The surface this nanobody covers is a patch of strands, loops and helix where leucines and a phenylalanine lie among lysines and glutamates. It belongs to a Maltogenic Amylase C-terminal domain-containing protein from Pediococcus argentinicus. Every structure and binding outcome here is computed, not measured.

Target sequence: MYYSTKTLGELILNLGDFKTSVSELDPKLYLIAHFDDDLSIQDFENRESELKIIFNLGTENSKITLSDFMESTTDIDPKTNLYIQSDTNIRLIFGYHLRGEKLILE

Starting nanobody: QVQLVESGGGLVQAGGSLRLSCAASGITSNIIMYAWYRQDPGKQRALVARIENDGDTYYDDSVKGRFTISRDNAKNTVHLQMNSLKPEDTAVYYCNAADYAENEEYWGQGTQVTVSS

A model of the two together, with the target as the first chain:
Amino acid sequence: MYYSTKTLGELILNLGDFKTSVSELDPKLYLIAHFDDDLSIQDFENRESELKIIFNLGTENSKITLSDFMESTTDIDPKTNLYIQSDTNIRLIFGYHLRGEKLILE
Amino acid sequence: QVQLVESGGGLVQAGGSLRLSCAASGITSNIIMYAWYRQDPGKQRALVARIENDGDTYYDDSVKGRFTISRDNAKNTVHLQMNSLKPEDTAVYYCNAADYAENEEYWGQGTQVTVSS
């Protein structure tokens, strides 16, 4: 399965749209991200005043699940945009695809 | 490279109005979102207003009904009409844009808005 707002008419992927799109997926899927390479999501940060969630990437094998993310973000404004960050580089997320037990953000 | 340049800031008395403008240059793909942020010294930068390429808008509650964001895609500009200004609106205002092809954000250098009581 593949999901991208780029194929749906150049929309920003916000938290609300993400949650709707993944609502029927396996909640035990592990969150991974592409930023040149597949990297584990080490943690995520809610920058509430900016309406941004930043997924921080790293090389350690971290096993954050879709359900962990969904539970941690219950009270966050659904208009919040989603980003990935590796070192000093930050990029927007426009979608994801499934690979085995992984949900790969991109 | 995309560059954003803000203008229209300045000093204004409470109850007054200002119109901020931001011009984007170096555009190589569609800009899918423009936003205005503001930052007081010593505080975190905060989203003021956002507008997507389909016209959908967001406003922080503190400015809703007083500020209006708009974009002109032909000119690659975004504006913030600020009415009924309050001293609490005093801040550096930053233009922000997100690009479609490269998944990148761009920031302007900021323009000072000072609202005197």
């Amino acid at each position: 399965m593949y999901y991208s707002t780029k194929t749906l008419g150049e929309l920003i992927l916000n938290l609300g749209d993400f949650k709707t799109s993944v609502s029927e997926l396996d909640p035990k899927l592990y969150l991974i991200a592409h930023f040149d390479d597949d990297l584990s999501i080490q943690d995520f940060e809610n920058r509430e005043s900016e309406l941004k969630i930043i997924f921080n990437l790293g090389t350690e094998n971290s096993k954050i699940t879709l359900s962990d993310f969904m539970e941690s973000t219950t009270d966050i404004d659904p208009k919040t945009n989603l980003y990935i960050q590796s070192d000093t580089n930050i990029r927007l997320i426009f979608g994801y695809h499934l690979r085995g037990e992984k949900l790969i953000l991109e | 490279q995309v560059q954003l340049v803000e203008s229209g800031g300045g000093l204004v008395q409470a109850g007054g109005s200002l119109r901020l403008s931001c011009a984007a240059s170096g555009i190589t793909s569609n800009i899918i979102m423009y936003a205005w942020y503001r930052q007081d010294p010593g505080k975190q930068r905060a989203l003021v207003a956002r507008i997507e390429n389909d016209g959908d808008t967001y406003y922080d509650d503190s400015v809703k009904g007083r500020f209006t964001i708009s974009r002109d895609n032909a000119k690659n500009t975004v504006h913030l009409q600020m009415n009924s200004l309050k001293p609490e609106d005093t801040a550096v205002y930053y233009c922000n844009a997100a690009d479609y092809a490269e998944n990148e954000e761009y920031w302007g250098q900021g323009t000072q808005v000072t609202v005197s009581s």

Numbering runs sequentially along each chain and follows no antibody scheme. The starting design meets the target with its framework and all three CDR loops, and it serves as the first running best. Each candidate adds edits to the running best, and they are carried forward only if the prediction improves.

Q: Binder Asn53, in CDR2, hydrogen-bonds to the side chain and backbone of target Glu10. What does N53S do?

A: Predicted affinity stays about the same, so the edit is not kept. Serine holds only the backbone bond, and binder Glu52 loses contact with target Ile12. The lost contacts apparently contribute little.

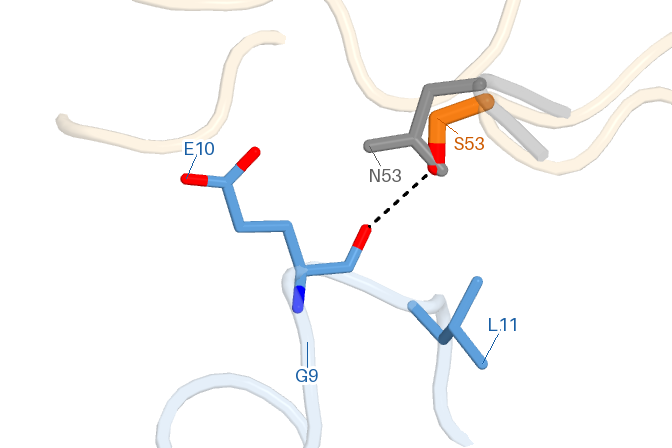
N53S beside target Gly9, Glu10 and Leu11, with the old side chain gray, the new one orange and target residues blue. Each close-up shows one of several predicted models, with close polar atoms joined by dashes; only those that persist from model to model count as bonds in the text.

Q: In the binder's CDR3, Ala98 grazes target Leu92 and Ala101 grazes target Lys6. How does A98R+A101K fare?

A: This candidate is expected to be a far weaker binder. It cannot be placed reliably on the target. Long, positive side chains may crowd the interface or repel target Lys6 and Arg91, but neither edit can be blamed alone.

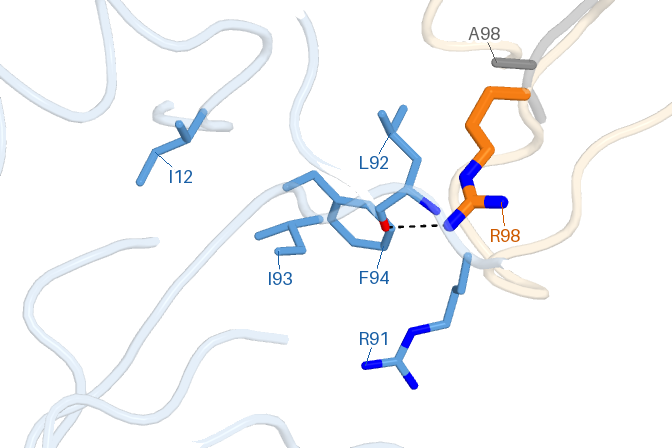
A98R with target Arg91, Leu92 and Phe94.

Q: Binder Gly55, in CDR2, makes no consistent contact with the target. What follows from G55D?

A: The modelled interaction is essentially unchanged, and glycine stays. The aspartate finds no partner either, which may be why it is tolerated. Binder Asn30 stops resting against target Glu10 at no evident cost.

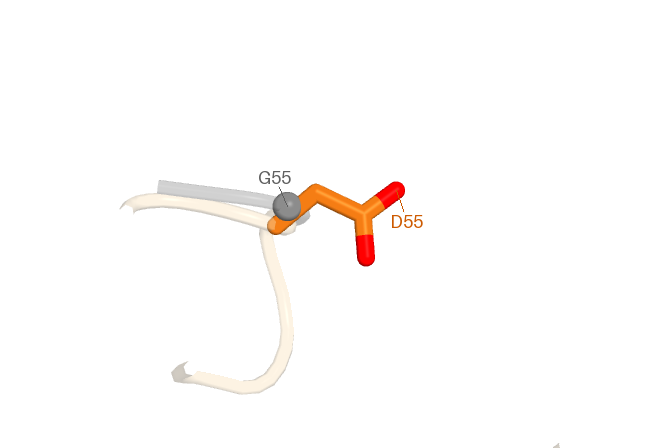
G55D, with no target residue near enough to draw.

Q: Binder Glu104, in CDR3, brushes target Ile90 and Arg91. What happens when E104K reverses its charge?

A: Predicted affinity increases, and this candidate becomes the running best. The lysine only skims target Ile90, so direct contacts do not explain the gain. A changed charge balance in this acidic loop is one possibility.

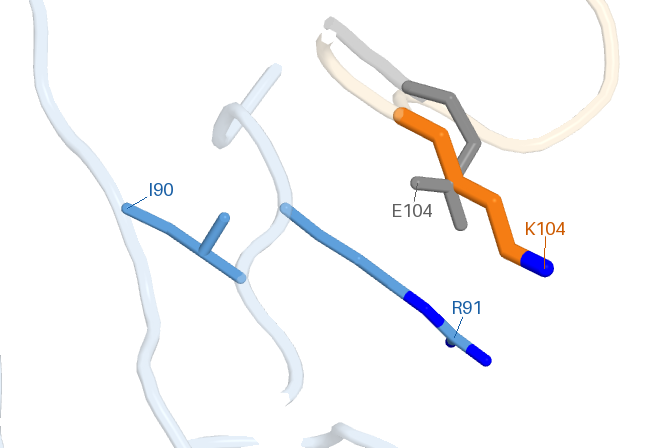
E104K near target Ile90 and Arg91.

Q: Binder Tyr58, in CDR2, lies against target Leu51 and Lys79. Binder Tyr100, in CDR3, rests on target Lys6 and hydrogen-bonds to it through its own backbone. What comes of Y58F+Y100E?

A: The modelled interaction gets much weaker. Phenylalanine preserves the packing, but glutamate only grazes target Lys6, Leu8 and Phe94, and the salt bridge from binder Asp56 to target Lys79 disappears. A carboxylate probably suits these largely nonpolar neighbours poorly, although either edit could contribute.

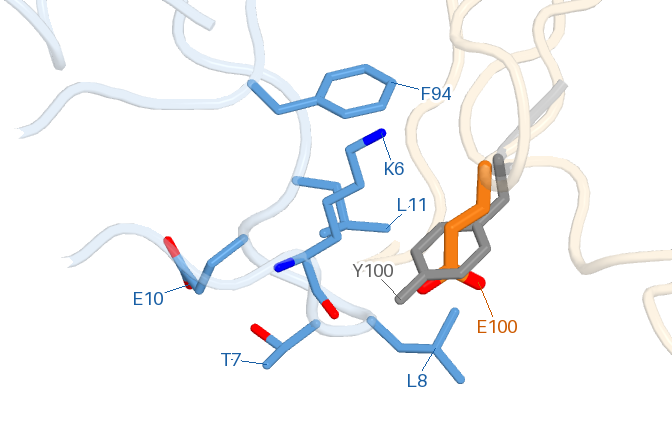
Y100E among target Lys6, Leu8, Leu11 and Phe94.

Q: In the running best, Asp54 of CDR2 has no regular partner, while Ala101 lightly touches target Lys6. What does D54P+A101D do?

A: Predicted affinity decreases. Neither new residue engages the target, and binder Asn103 loses its hydrogen bonds to the backbone of target Leu92. Such bonds need precise alignment, so the edits may have shifted CDR3 against that strand.

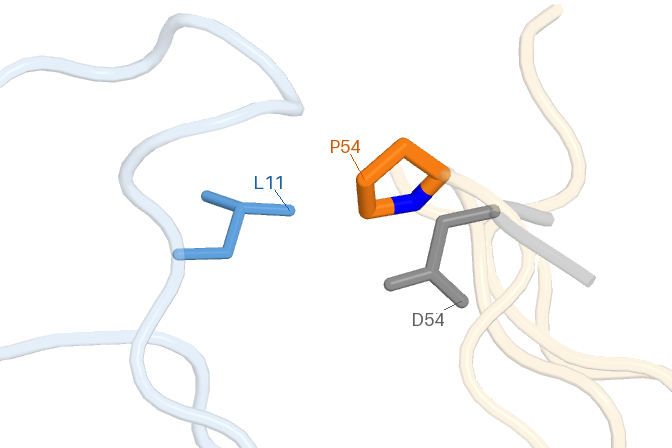
D54P near target Leu11.

Q: Binder Asn53 has no persistent target contact in the running best. How does N53M turn out?

A: Predicted affinity holds level, and asparagine is retained. Methionine reaches target Leu8, but ordering such a flexible side chain may cost about as much as the nonpolar contact returns.

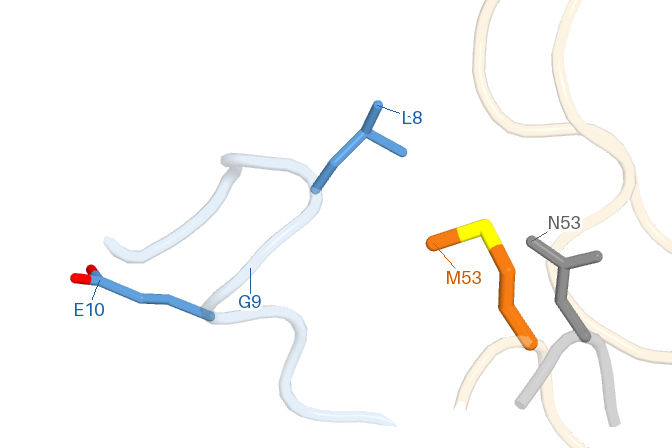
N53M with target Leu8, Gly9 and Glu10.

Q: Binder Asp56, in CDR2, forms a salt bridge with target Lys79. What is the effect of D56F?

A: Predicted affinity decreases sharply, and no dependable binding arrangement emerges. An uncharged ring cannot replace the salt bridge, which suggests that a small, negative side chain here helps anchor CDR2.

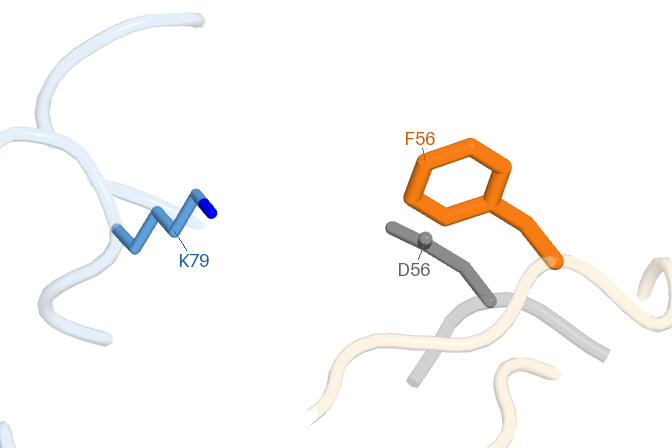
D56F beside target Lys79.

Q: Binder Ile32, in CDR1, sits against target Leu92 and Phe94, while binder Asp54 is unengaged. How does I32Y+D54K compare?

A: It is expected to be a weaker binder. Tyrosine keeps those contacts and adds target Leu13, the lysine finds no partner, and binder Asn103 loses its backbone pairing with target Leu92. The larger ring may displace CDR3, though its effect cannot be separated from the charge reversal.

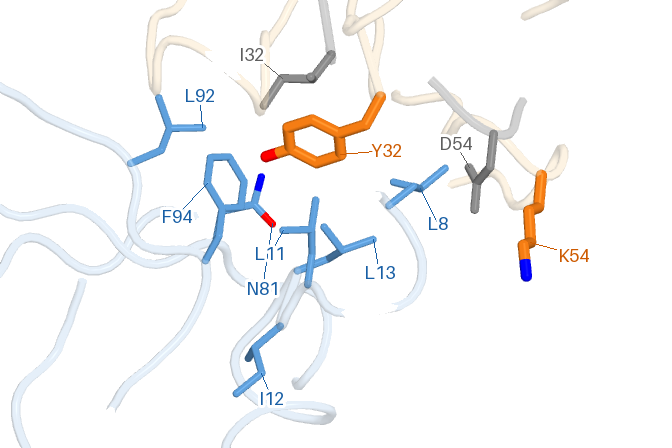
I32Y+D54K with target Leu11, Leu13, Leu92 and Phe94.

Q: Binder Ile32 touches target Leu92 and Phe94, and binder Asp56 pairs with target Lys79. What about I32L+D56E?

A: The modelled interaction gets weaker. The packing and the salt bridge both survive, so the contacts offer no explanation. Branching or side-chain length may matter even when the chemistry is conserved.

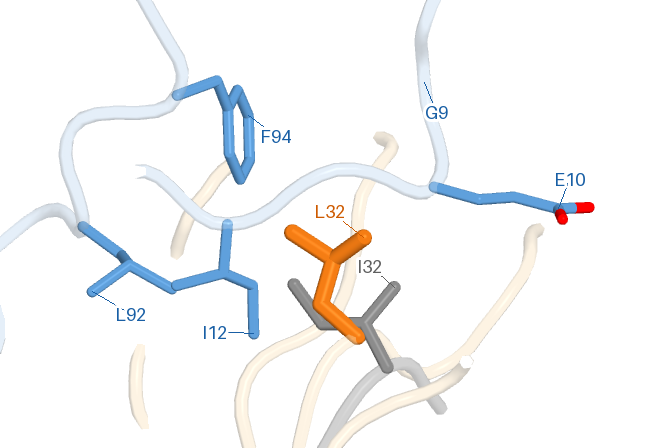
I32L near target Ile12, Leu92 and Phe94.

Q: Binder Glu52, in CDR2, lacks a stable contact, and binder Ala101 skims target Lys6. Where does E52F+A101L lead?

A: Predicted affinity decreases. Phenylalanine meets target Leu13, while leucine still only skims target Lys6. Binder Glu105 gains contact with target Leu92, but binder Asn103 comes away from target Phe94. That trade may be unfavorable, and either edit could cause it.

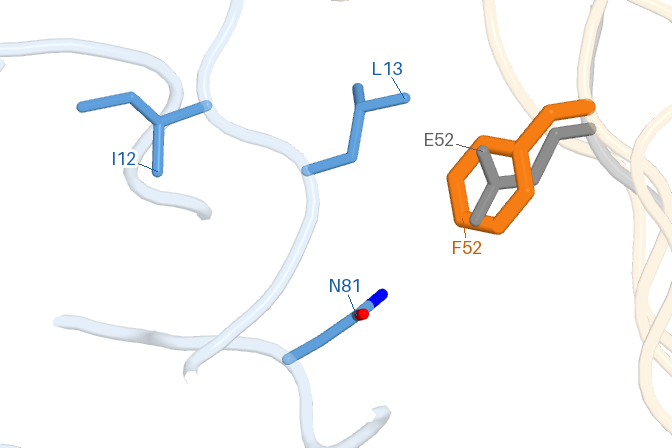
E52F with target Ile12, Leu13 and Asn81.

Q: Binder Arg50, in CDR2, hydrogen-bonds to the backbone of target Lys79 and leans on target Asn81. Binder Ile32 covers target Leu92 and Phe94. What does I32L+R50I do?

A: The candidate is expected to be a much weaker binder, and its position on the target is uncertain. Isoleucine's side chain cannot donate arginine's hydrogen bond, a plausible cause, although I32L may share responsibility.

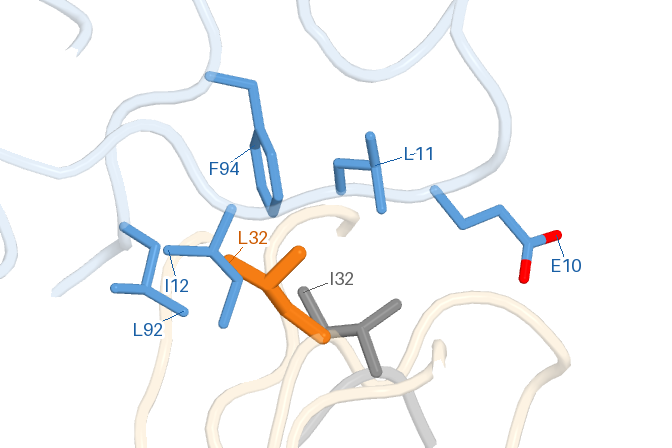
I32L laid onto the earlier design's pose, near target Ile12, Leu92 and Phe94.

Q: Binder Glu52 has no regular partner, and binder Tyr58 lies on target Leu51 and Lys79. How does E52I+Y58L fare?

A: The modelled interaction gets far weaker, with no trustworthy complex to inspect. Leucine may be a poor substitute for tyrosine's broad, flat ring, but this pair isolates neither edit.

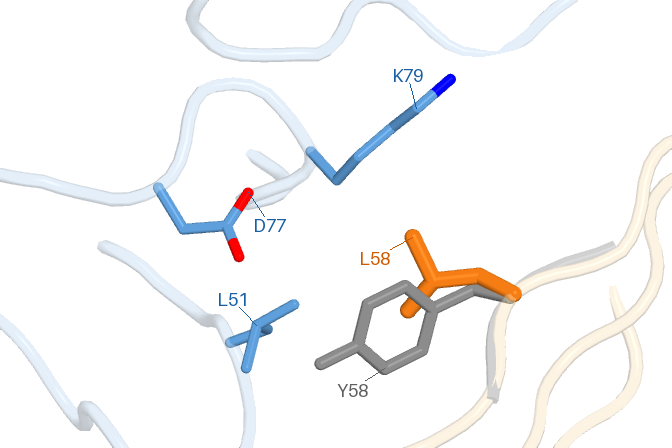
Y58L superimposed on the earlier design's pose, with target Leu51, Asp77 and Lys79.

Q: Y58F removes just the hydroxyl from the binder ring touching target Leu51 and Lys79. What does it do alone?

A: Predicted affinity decreases. The ring keeps its packing, binder Tyr37 loses contact with target Lys52, and binder Asn53 gains packing and a hydrogen bond at target Leu8. These shifts do not clearly explain the hydroxyl's value. The drop is smaller than with Y58F+Y100E, suggesting that Y100E does harm of its own.

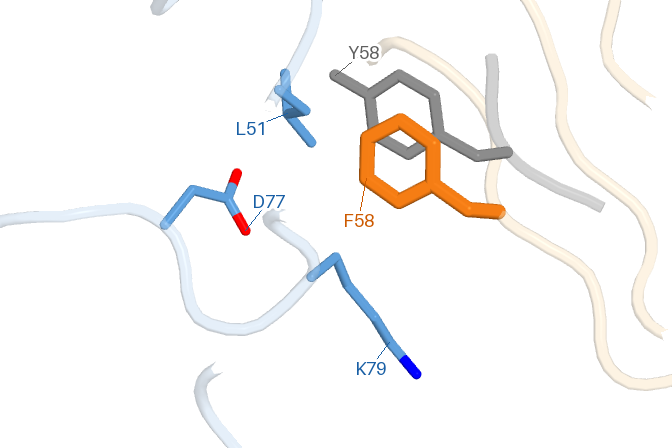
Y58F beside target Leu51, Asp77 and Lys79.

Q: Binder Glu105, in CDR3, forms a salt bridge with target Lys52 and both touches and hydrogen-bonds to target Tyr83. What follows from E105M?

A: Predicted affinity decreases steeply, and the nanobody has no convincing placement. Methionine offers similar reach but no carboxylate, so the charged and polar interactions are probably what counts here.

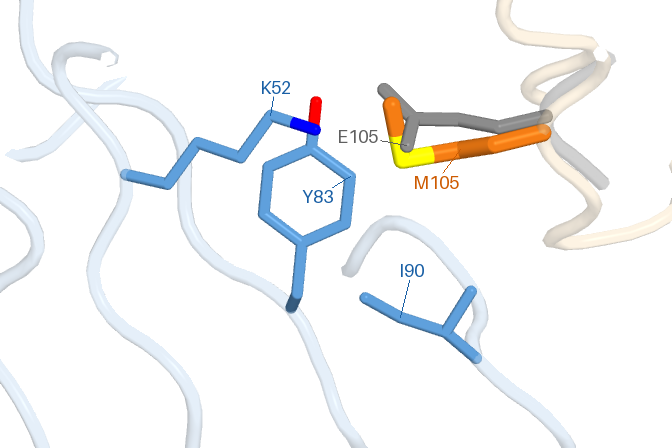
E105M overlaid on the earlier design's pose, with target Lys52, Tyr83 and Ile90.

Q: Binder Arg50 contacts target Asn81 and the backbone of target Lys79. What happens with R50D?

A: This candidate is expected to be a far weaker binder. No reliable complex is predicted. Aspartate is short, negative and unable to donate the hydrogen bond. Together with I32L+R50I, this points to a need for arginine's reach and donor groups.

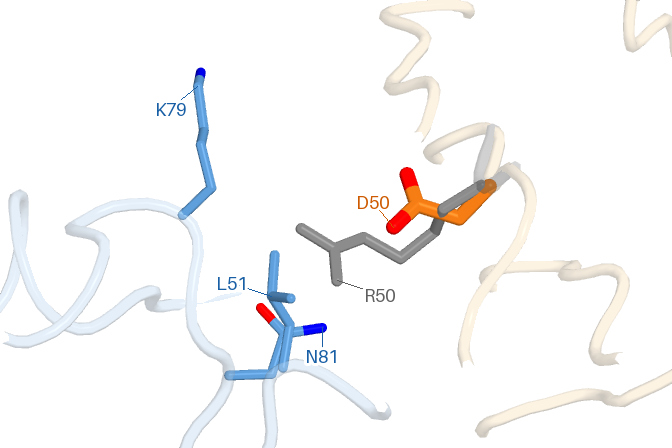
R50D laid onto the earlier design's pose, near target Leu51, Lys79 and Asn81.

Q: Neither Asn30 in CDR1 nor Glu52 in CDR2 consistently touches the target in the running best. What does N30H+E52Y do?

A: The modelled interaction gets stronger, and both edits join E104K in the running best. Histidine makes no lasting contact, while tyrosine settles against target Leu13. Binder Ile32 also reaches that leucine, and binder Glu105 meets target Leu92. Better coverage of this nonpolar patch is a likely reason, though the two edits are not tested apart.

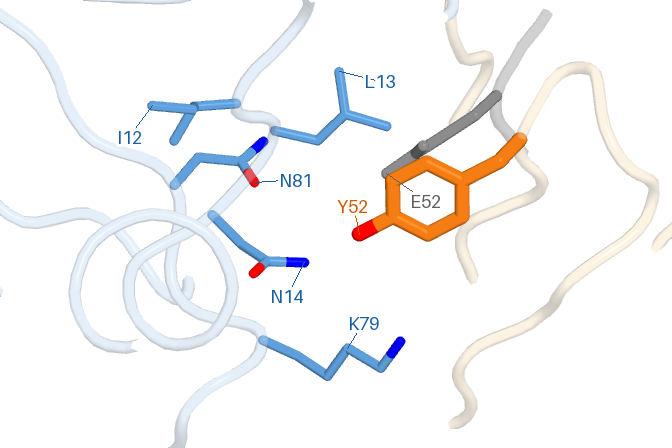
E52Y with target Leu13, Asn14, Lys79 and Asn81.

Q: Binder Tyr52 now rests on target Leu13. How does Y52I compare?

A: Predicted affinity decreases, so tyrosine stays. Isoleucine still touches target Leu13, and binder His30 gains target Leu8. However, binder Ile32, Arg45 and Glu105 lose their packing against target Leu13, Glu50 and Leu92, respectively. Phenylalanine also reaches target Leu13 in E52F+A101L, so that contact alone seems insufficient, and tyrosine may better support the surrounding fit.

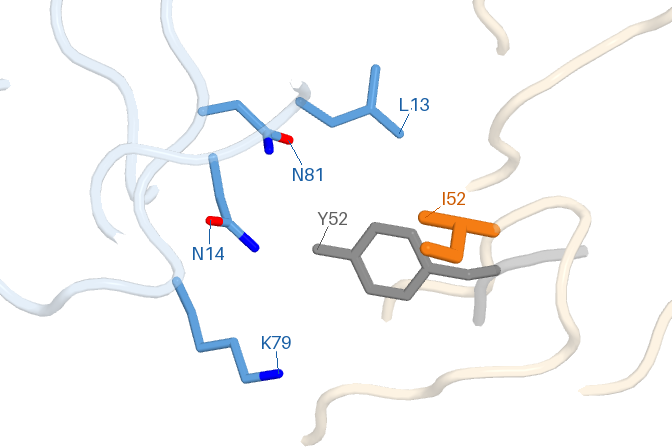
Y52I near target Leu13, Asn14, Lys79 and Asn81.

The best design overall carries N30H+E52Y+E104K. It is expected to be a stronger binder than the start, and its interface is predicted with moderate confidence.

Final nanobody: QVQLVESGGGLVQAGGSLRLSCAASGITSHIIMYAWYRQDPGKQRALVARIYNDGDTYYDDSVKGRFTISRDNAKNTVHLQMNSLKPEDTAVYYCNAADYAENKEYWGQGTQVTVSS

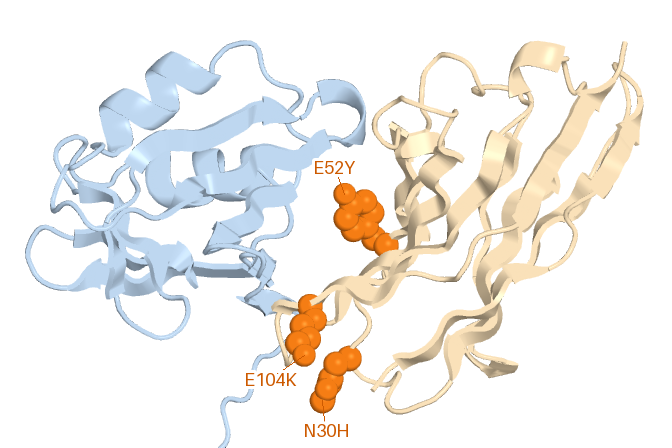
The whole final complex, with the target pale blue, the binder pale orange and side chains that differ from the start as orange spheres.

The predictions favor a binder that keeps its polar anchors: Arg50 donating a hydrogen bond to the backbone of target Lys79, Asp56 pairing with that lysine's charge, and Glu105 engaging target Lys52 and Tyr83. Backbone pairing also appears to hold the interface in register, joining binder Asn103 to target Leu92 and framework Leu47 to target Ser49.

Around these anchors, they favor closely fitted packing. That means tyrosine at binder position 52 against target Leu13, at 58 against target Leu51 and Lys79, and probably at 100 over target Leu8, Leu11 and Phe94, a patch that binder Ile32 also covers. Lysine is preferred to glutamate at binder position 104, despite minimal contact.

They disfavor removing the anchors' charges or the hydroxyl of binder Tyr58. On the weaker evidence of paired edits, they also disfavor replacing binder Ile32 or enlarging binder Ala98 and Ala101. An added nonpolar contact seems worthwhile only when the surrounding interface stays intact.